The target is a DUF2977 domain-containing protein from Lactiplantibacillus.

Target sequence: MKLKVETTGIITGFTAIGASSDMNVTVDDNTVPVDFITNFSDDGRWIYKDNQIVKNPDYVVPDTPQPVPTAEQQLAMKQAADITQMKQMIMLQASQIATLSKGSAKQ

Starting minibinder sequence: SNAFRVRKVNPPVSLTIRGGYYSTEFSIIVGGYQYELRARSKAEAREILRHLDRIEREVLAATKSPKQRELVRFTFERLRNVLLRIAQ

Predicted complex (target, then binder):
Amino acid sequence: MKLKVETTGIITGFTAIGASSDMNVTVDDNTVPVDFITNFSDDGRWIYKDNQIVKNPDYVVPDTPQPVPTAEQQLAMKQAADITQMKQMIMLQASQIATLSKGSAKQ
Amino acid sequence: SNAFRVRKVNPPVSLTIRGGYYSTEFSIIVGGYQYELRARSKAEAREILRHLDRIEREVLAATKSPKQRELVRFTFERLRNVLLRIAQ
């Protein structure tokens, strides 16, 4: 079996049989865990370490993707996000004014 | 279809898996052709599922080692399960 191993040690692909030009590691087929094949994902779940395929102990299973909102829901979400952004911009401007006032007092 | 890309090649049989938790992508070389398959939507997953049993049989027919045939069967089992989840 051939693996694509990133510089971090994360396995991002595998060739079950044959070869692929982007695979950079070869392992004995008899050493490959069945769980690696059946539960493979390229998101940091599997690491190549000490010539072995190992499960990342810090891996967290991603959440299920949320349903796509309707056009009306998307518009409402965008409007709410814009209002939140404007409030954040107002707070940043107030803080910036306070900083400039302090800087002027030092001169 | 965006689910399939096919080109003529001359290498031995191969089966390569890439992809994240929410999508699957795989490349297969069999019968002198390379197939690039990608499922990101229900429609793409359903299209691939209609062909998956035939593709598995072609790869197994070109795979003689008992251990490699086992690896192929587990790989297609996973591909089928992921594609069924996307197709719902």

No experiment stands behind the structures or binding outcomes described here; all are computed predictions.

Trial 1 substitutes G to L at binder position 19, and the predicted outcome for engagement of the target is an improvement. This loop residue keeps its backbone hydrogen bond with target D42 and now rests against target F40. The added hydrophobic contact may help, but the pose also shifts and binder R18, Y22 and R78 lose contacts, so the cause is uncertain. The variant becomes the parent.

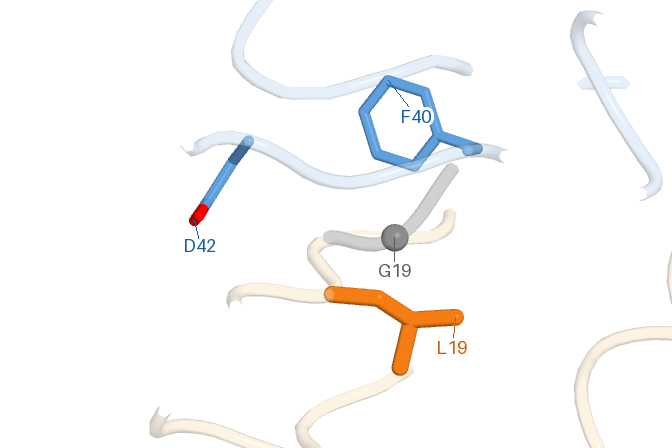
G to L at position 19, with the old side chain in gray, the new in orange and target F40 and D42 in blue. Here and below, any dashes link polar atoms that lie close in one sampled model; the discussion ignores those that don't recur across predictions.

In trial 2, predicted affinity following I to L at position 17 and L to I at position 19 is about unchanged. Strand residue 17 still pairs with the backbone of target F14 and packs against that residue. Binder I19 keeps the bond to target D42 but loses F40, suggesting that this packing is dispensable. The parent is retained.

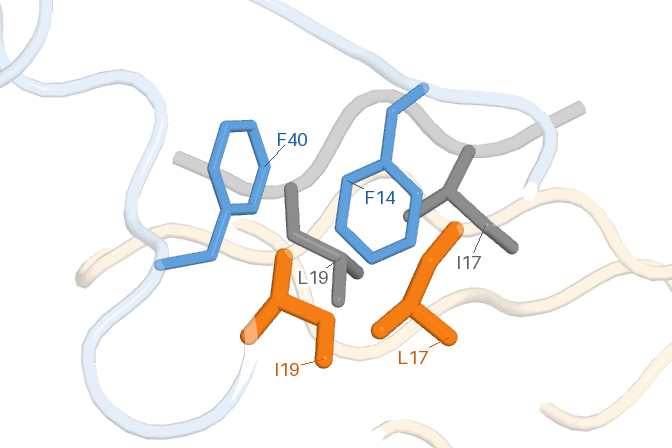
I to L at position 17 and L to I at position 19, with target F14 and F40.

Trial 3 combines I to V at position 17, L to G at position 37 and S to T at position 41, and is predicted to bind more strongly than the parent. Binder V17 preserves the contacts with target F14, while G37 and T41 have no steady target partner. The pose shifts, bringing binder Y21 against target V61 and letting binder Y22 meet P65 and hydrogen-bond to T64. These loop contacts may explain the gain, though no single substitution can be credited. All three are carried forward.

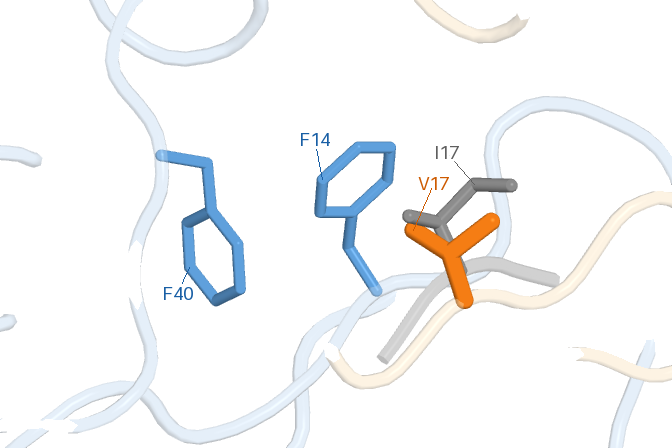
I to V at position 17, with target F14 and F40.

Trial 4 introduces K to L at position 67, L to V at position 71 and R to E at position 78, and the computed outcome is a large loss. All lie in the binder's second helix. L67 and V71 reach the region around target M91, but E78 lacks the arginine's hydrogen bonds to the backbone of target T38 and F40, and binder Y22 loses contacts with T64 and P65. The individual effects cannot be separated here, and the parent stands.

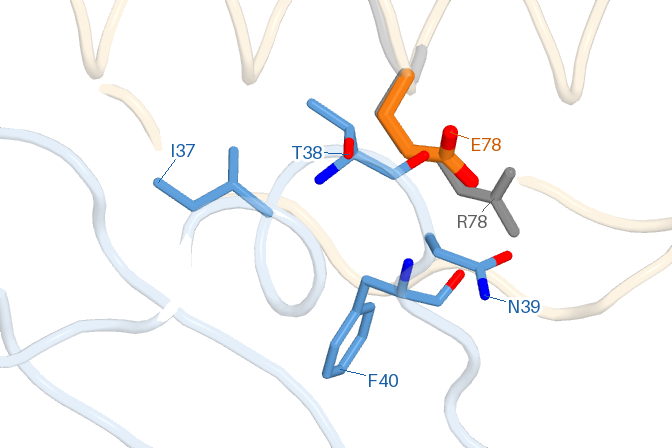
R to E at position 78, with the parent overlaid on the new pose beside target I37, T38, N39 and F40.

In trial 5, modelled affinity after L to V at position 19 and L to R at position 71 turns out much the same. Binder V19 keeps the leucine's contacts. R71 forms a salt bridge with target D29, perhaps offsetting its lost packing on target M1 and the departure of binder K67 from D29. Neither substitution is kept.

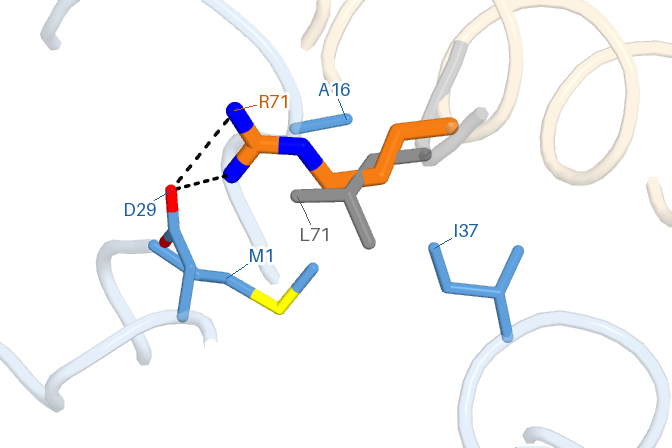
L to R at position 71, with target M1, A16, D29 and I37.

Trial 6, R to N at position 18, is predicted to be equivalent to the parent. This strand residue exchanges a salt bridge with target D22 for a hydrogen bond to the backbone of target T12. Either one polar contact compensates for the other or neither contributes much. R18 stays.

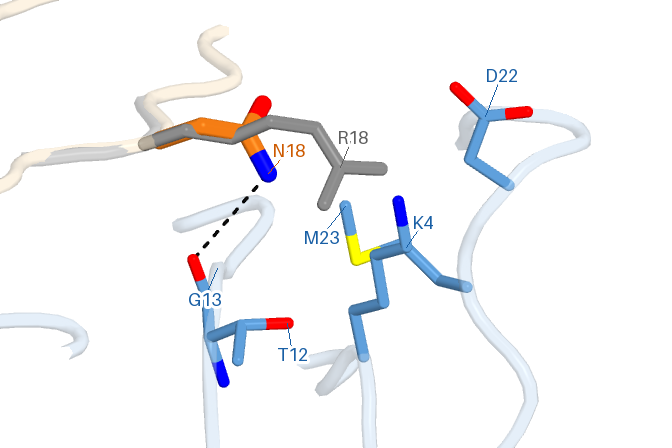
R to N at position 18, with nearby target residues including T12 and D22.

Trial 7 substitutes T to V at position 75, and the predicted result is a loss of engagement. Valine, with a methyl in place of the hydroxyl, keeps this helix position against target F14 and adds I37. However, binder S14, K67 and L71 lose their respective contacts with target G18, D29 and M1, so the extra local packing may come at the expense of the wider fit. T75 is retained.

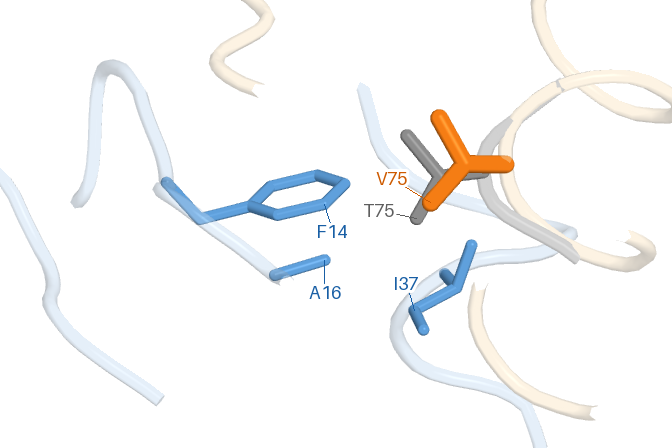
T to V at position 75, with target F14, A16 and I37.

In trial 8, expected affinity following V to Q at position 13 and L to M at position 19 is essentially unchanged. Both loop residues keep their target partners: I17 for Q13, and F40 and D42 for M19. These sites appear to accept side chains of differing shape. The parent remains in place.

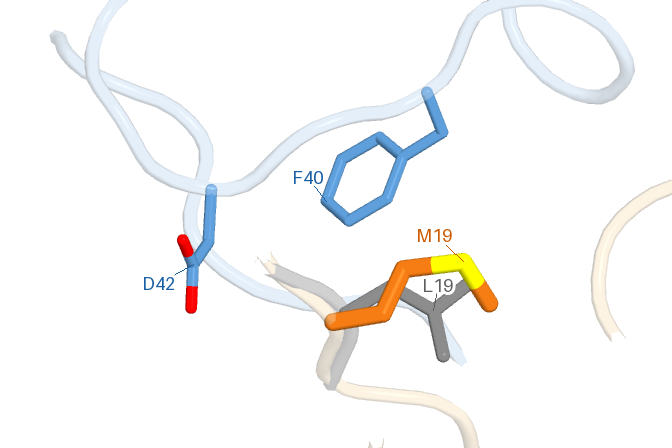
L to M at position 19, with target F40 and D42.

Trial 9, K to T at position 67, is computed to bind about as well as the parent. The shorter side chain leaves target D29 and hydrogen-bonds to the backbone of target S95, while binder Y22 and L71 shed some contacts. Lysine therefore seems inessential here, but the substitution is not adopted.

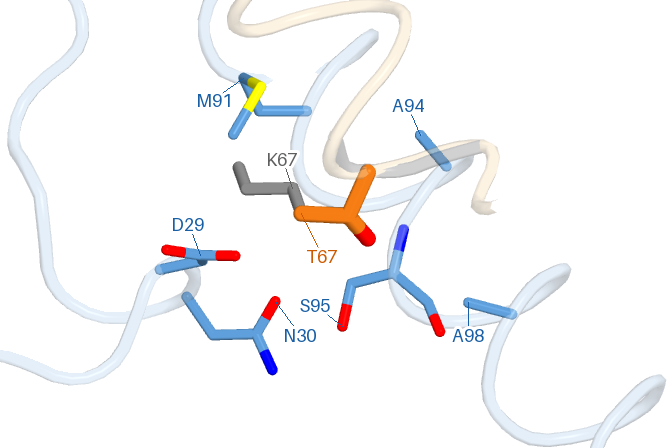
K to T at position 67, with the parent overlaid on the new pose near target D29, N30 and S95.

Trial 10 substitutes R to L at position 78, and the modelled outcome is a loss. Arginine lies along target I37, T38 and N39 and donates hydrogen bonds to the backbone of T38 and F40. Leucine instead settles against target F14 and F40, and binder L19 loses its F40 contact. Nonpolar packing apparently cannot replace those bonds, and the variant is set aside.

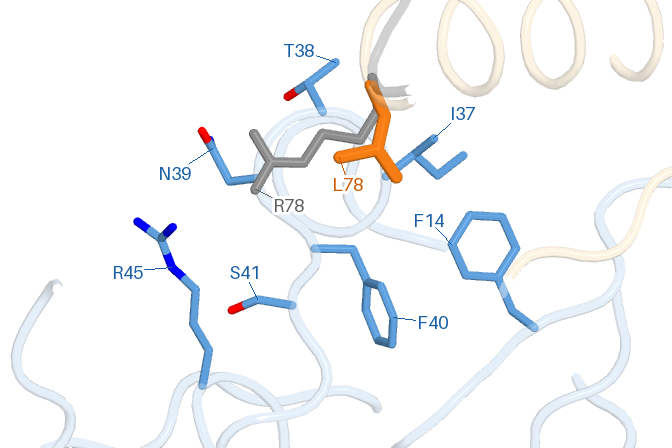
R to L at position 78, with target residues including F14, T38 and F40.

In trial 11, predicted affinity after L to V at position 15 and R to M at position 18 stays about level. Binder V15 preserves the backbone pairing with target A16 and I17 and packs against both. M18 gives up the salt bridge to target D22 and only grazes K4, T12 and G13, again suggesting that the bridge matters little. The parent is unchanged.

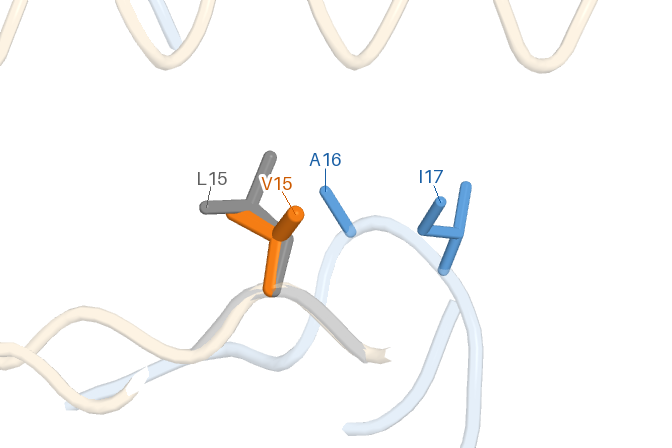
L to V at position 15, with the parent overlaid on the new pose beside target A16 and I17.

Trial 12, Y to R at position 21, is comparable to the parent in predicted binding. The loop residue keeps target P62, loses V61 and brings a positive charge near target R45, while binder Y22 loses contacts with T64 and P65. The contacts do not explain why these changes are tolerated. Y21 is kept.

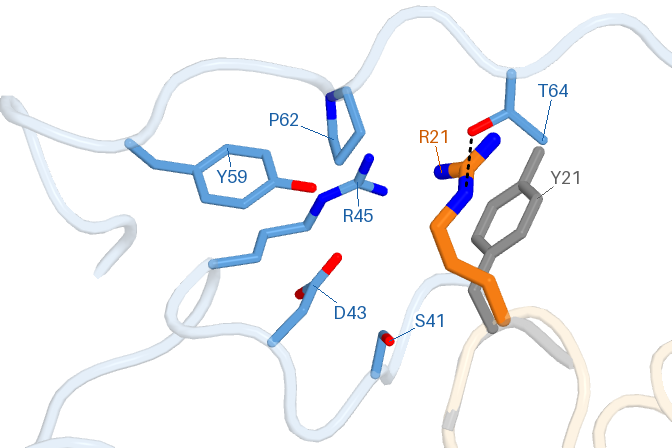
Y to R at position 21, with the parent overlaid on the new pose near target R45, P62 and T64.

Trial 13 substitutes R to M at position 78, and the computed effect on engagement is a loss. Methionine reaches target F14, I37 and T38 but cannot donate the arginine's hydrogen bonds. The pose also shifts, and binder L19 loses its backbone bond with target D42. A long, flexible side chain alone seems insufficient, and the parent stands.

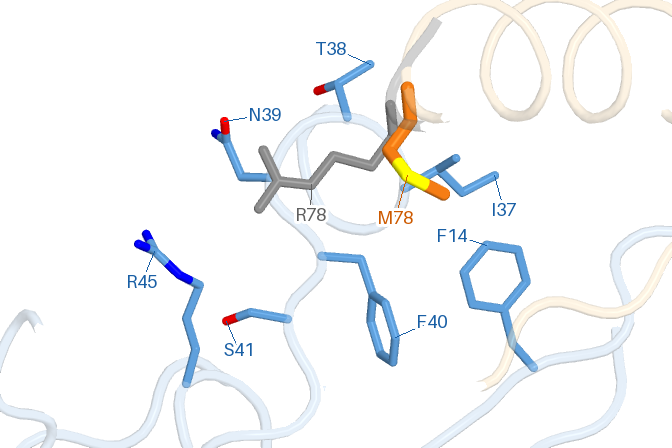
R to M at position 78, with target residues including F14, I37, T38 and F40.

In trial 14, predicted affinity following R to E at position 78, now on its own, turns out lower. Glutamate still touches target I37 and T38 and removes the like-charge pairing with target R45, yet it too lacks the hydrogen bonds to the backbone. The loss is smaller than in trial 4, implying that the accompanying substitutions added to the penalty there. R78 remains.

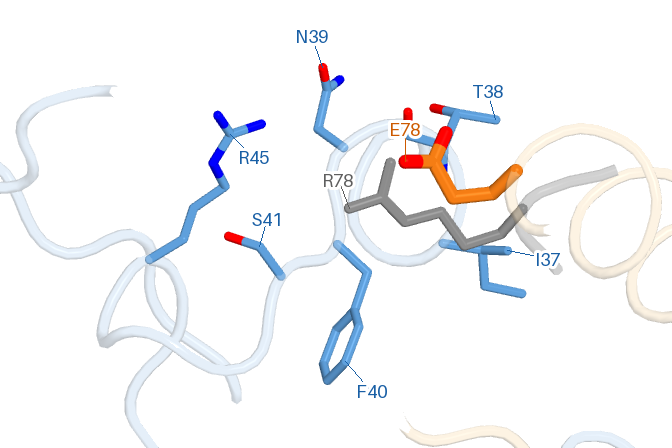
R to E at position 78, with target residues including I37, T38, F40 and R45.

Trial 15 pairs L to G at position 19 with E to I at position 77, and is modelled as stronger than the parent. Binder G19 gives up target F40 but keeps the backbone bond with D42. Helix residue 77, previously without a steady contact, now brushes target T38, and binder R78 keeps its hydrogen bond to F40 while losing that to T38. The contacts do not readily explain the gain. Trial 1 favored leucine over glycine, which hints at a role for I77, but the background differs and neither substitution is isolated here. Both are carried forward.

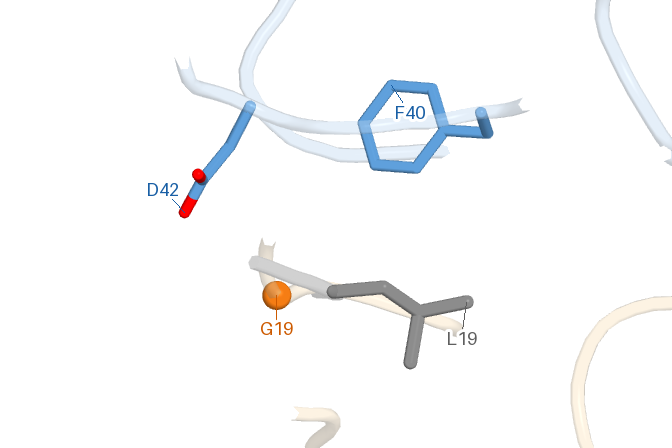
L to G at position 19, with target F40 and D42.

Trial 16 introduces R to E at position 18, E to R at position 47 and S to D at position 65, and the predicted outcome is no appreciable change. Binder E18 forms a salt bridge with target K4 while sitting near the like-charged D22, effects that may cancel. Positions 47 and 65 have no steady target contact before or after. The parent is retained.

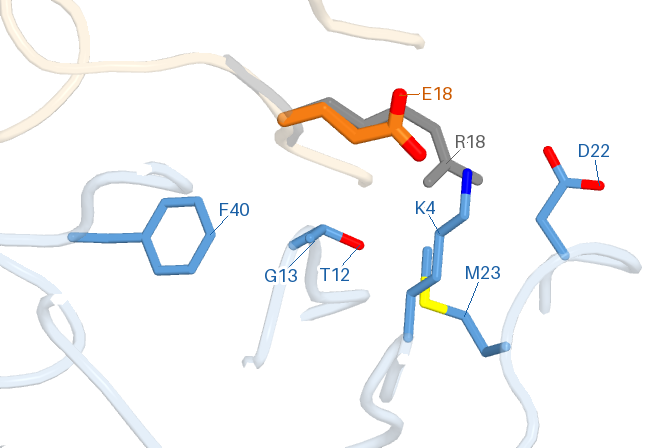
R to E at position 18, with the parent overlaid on the new pose near target K4 and D22.

The best design overall is that of trial 15, which is predicted to bind far better than the start and differs from it by V17, G37, T41 and I77.

Final sequence: SNAFRVRKVNPPVSLTVRGGYYSTEFSIIVGGYQYEGRARTKAEAREILRHLDRIEREVLAATKSPKQRELVRFTFIRLRNVLLRIAQ

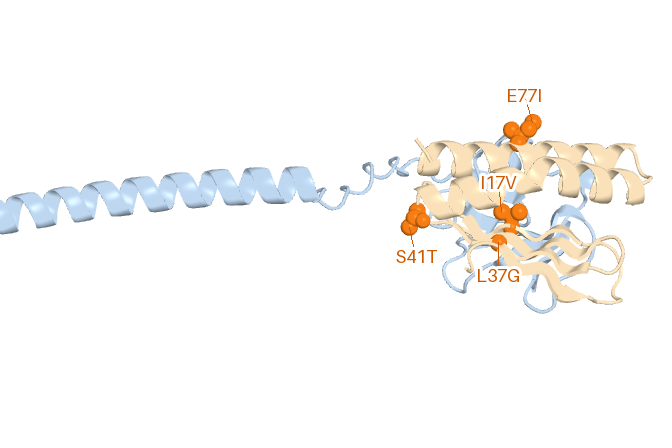
The final complex, with the target in pale blue, the binder in pale orange and side chains that differ from the start as orange spheres.

The predictions favor a binder whose strand at positions 15 to 17 pairs with the backbone of target F14, A16 and I17, with aliphatic side chains at 15 and 17 and a backbone bond from position 19 to target D42. Side chains at 18 and 19 can vary considerably. In the best design, binder Y21 and Y22 cover the target loop from V61 to P65, although arginine is tolerated at 21. On the second helix, F74, which is never varied, lies against target V34, I37 and T38, while L71 meets M1 and D29 and T75 meets F14.

The clearest preference is for arginine at position 78, probably because it both packs along target I37 and T38 and hydrogen-bonds to the F40 backbone. The predictions disfavor leucine, methionine or glutamate there, and valine at position 75: added hydrophobic contact appears to be a poor trade when it costs these polar side chains.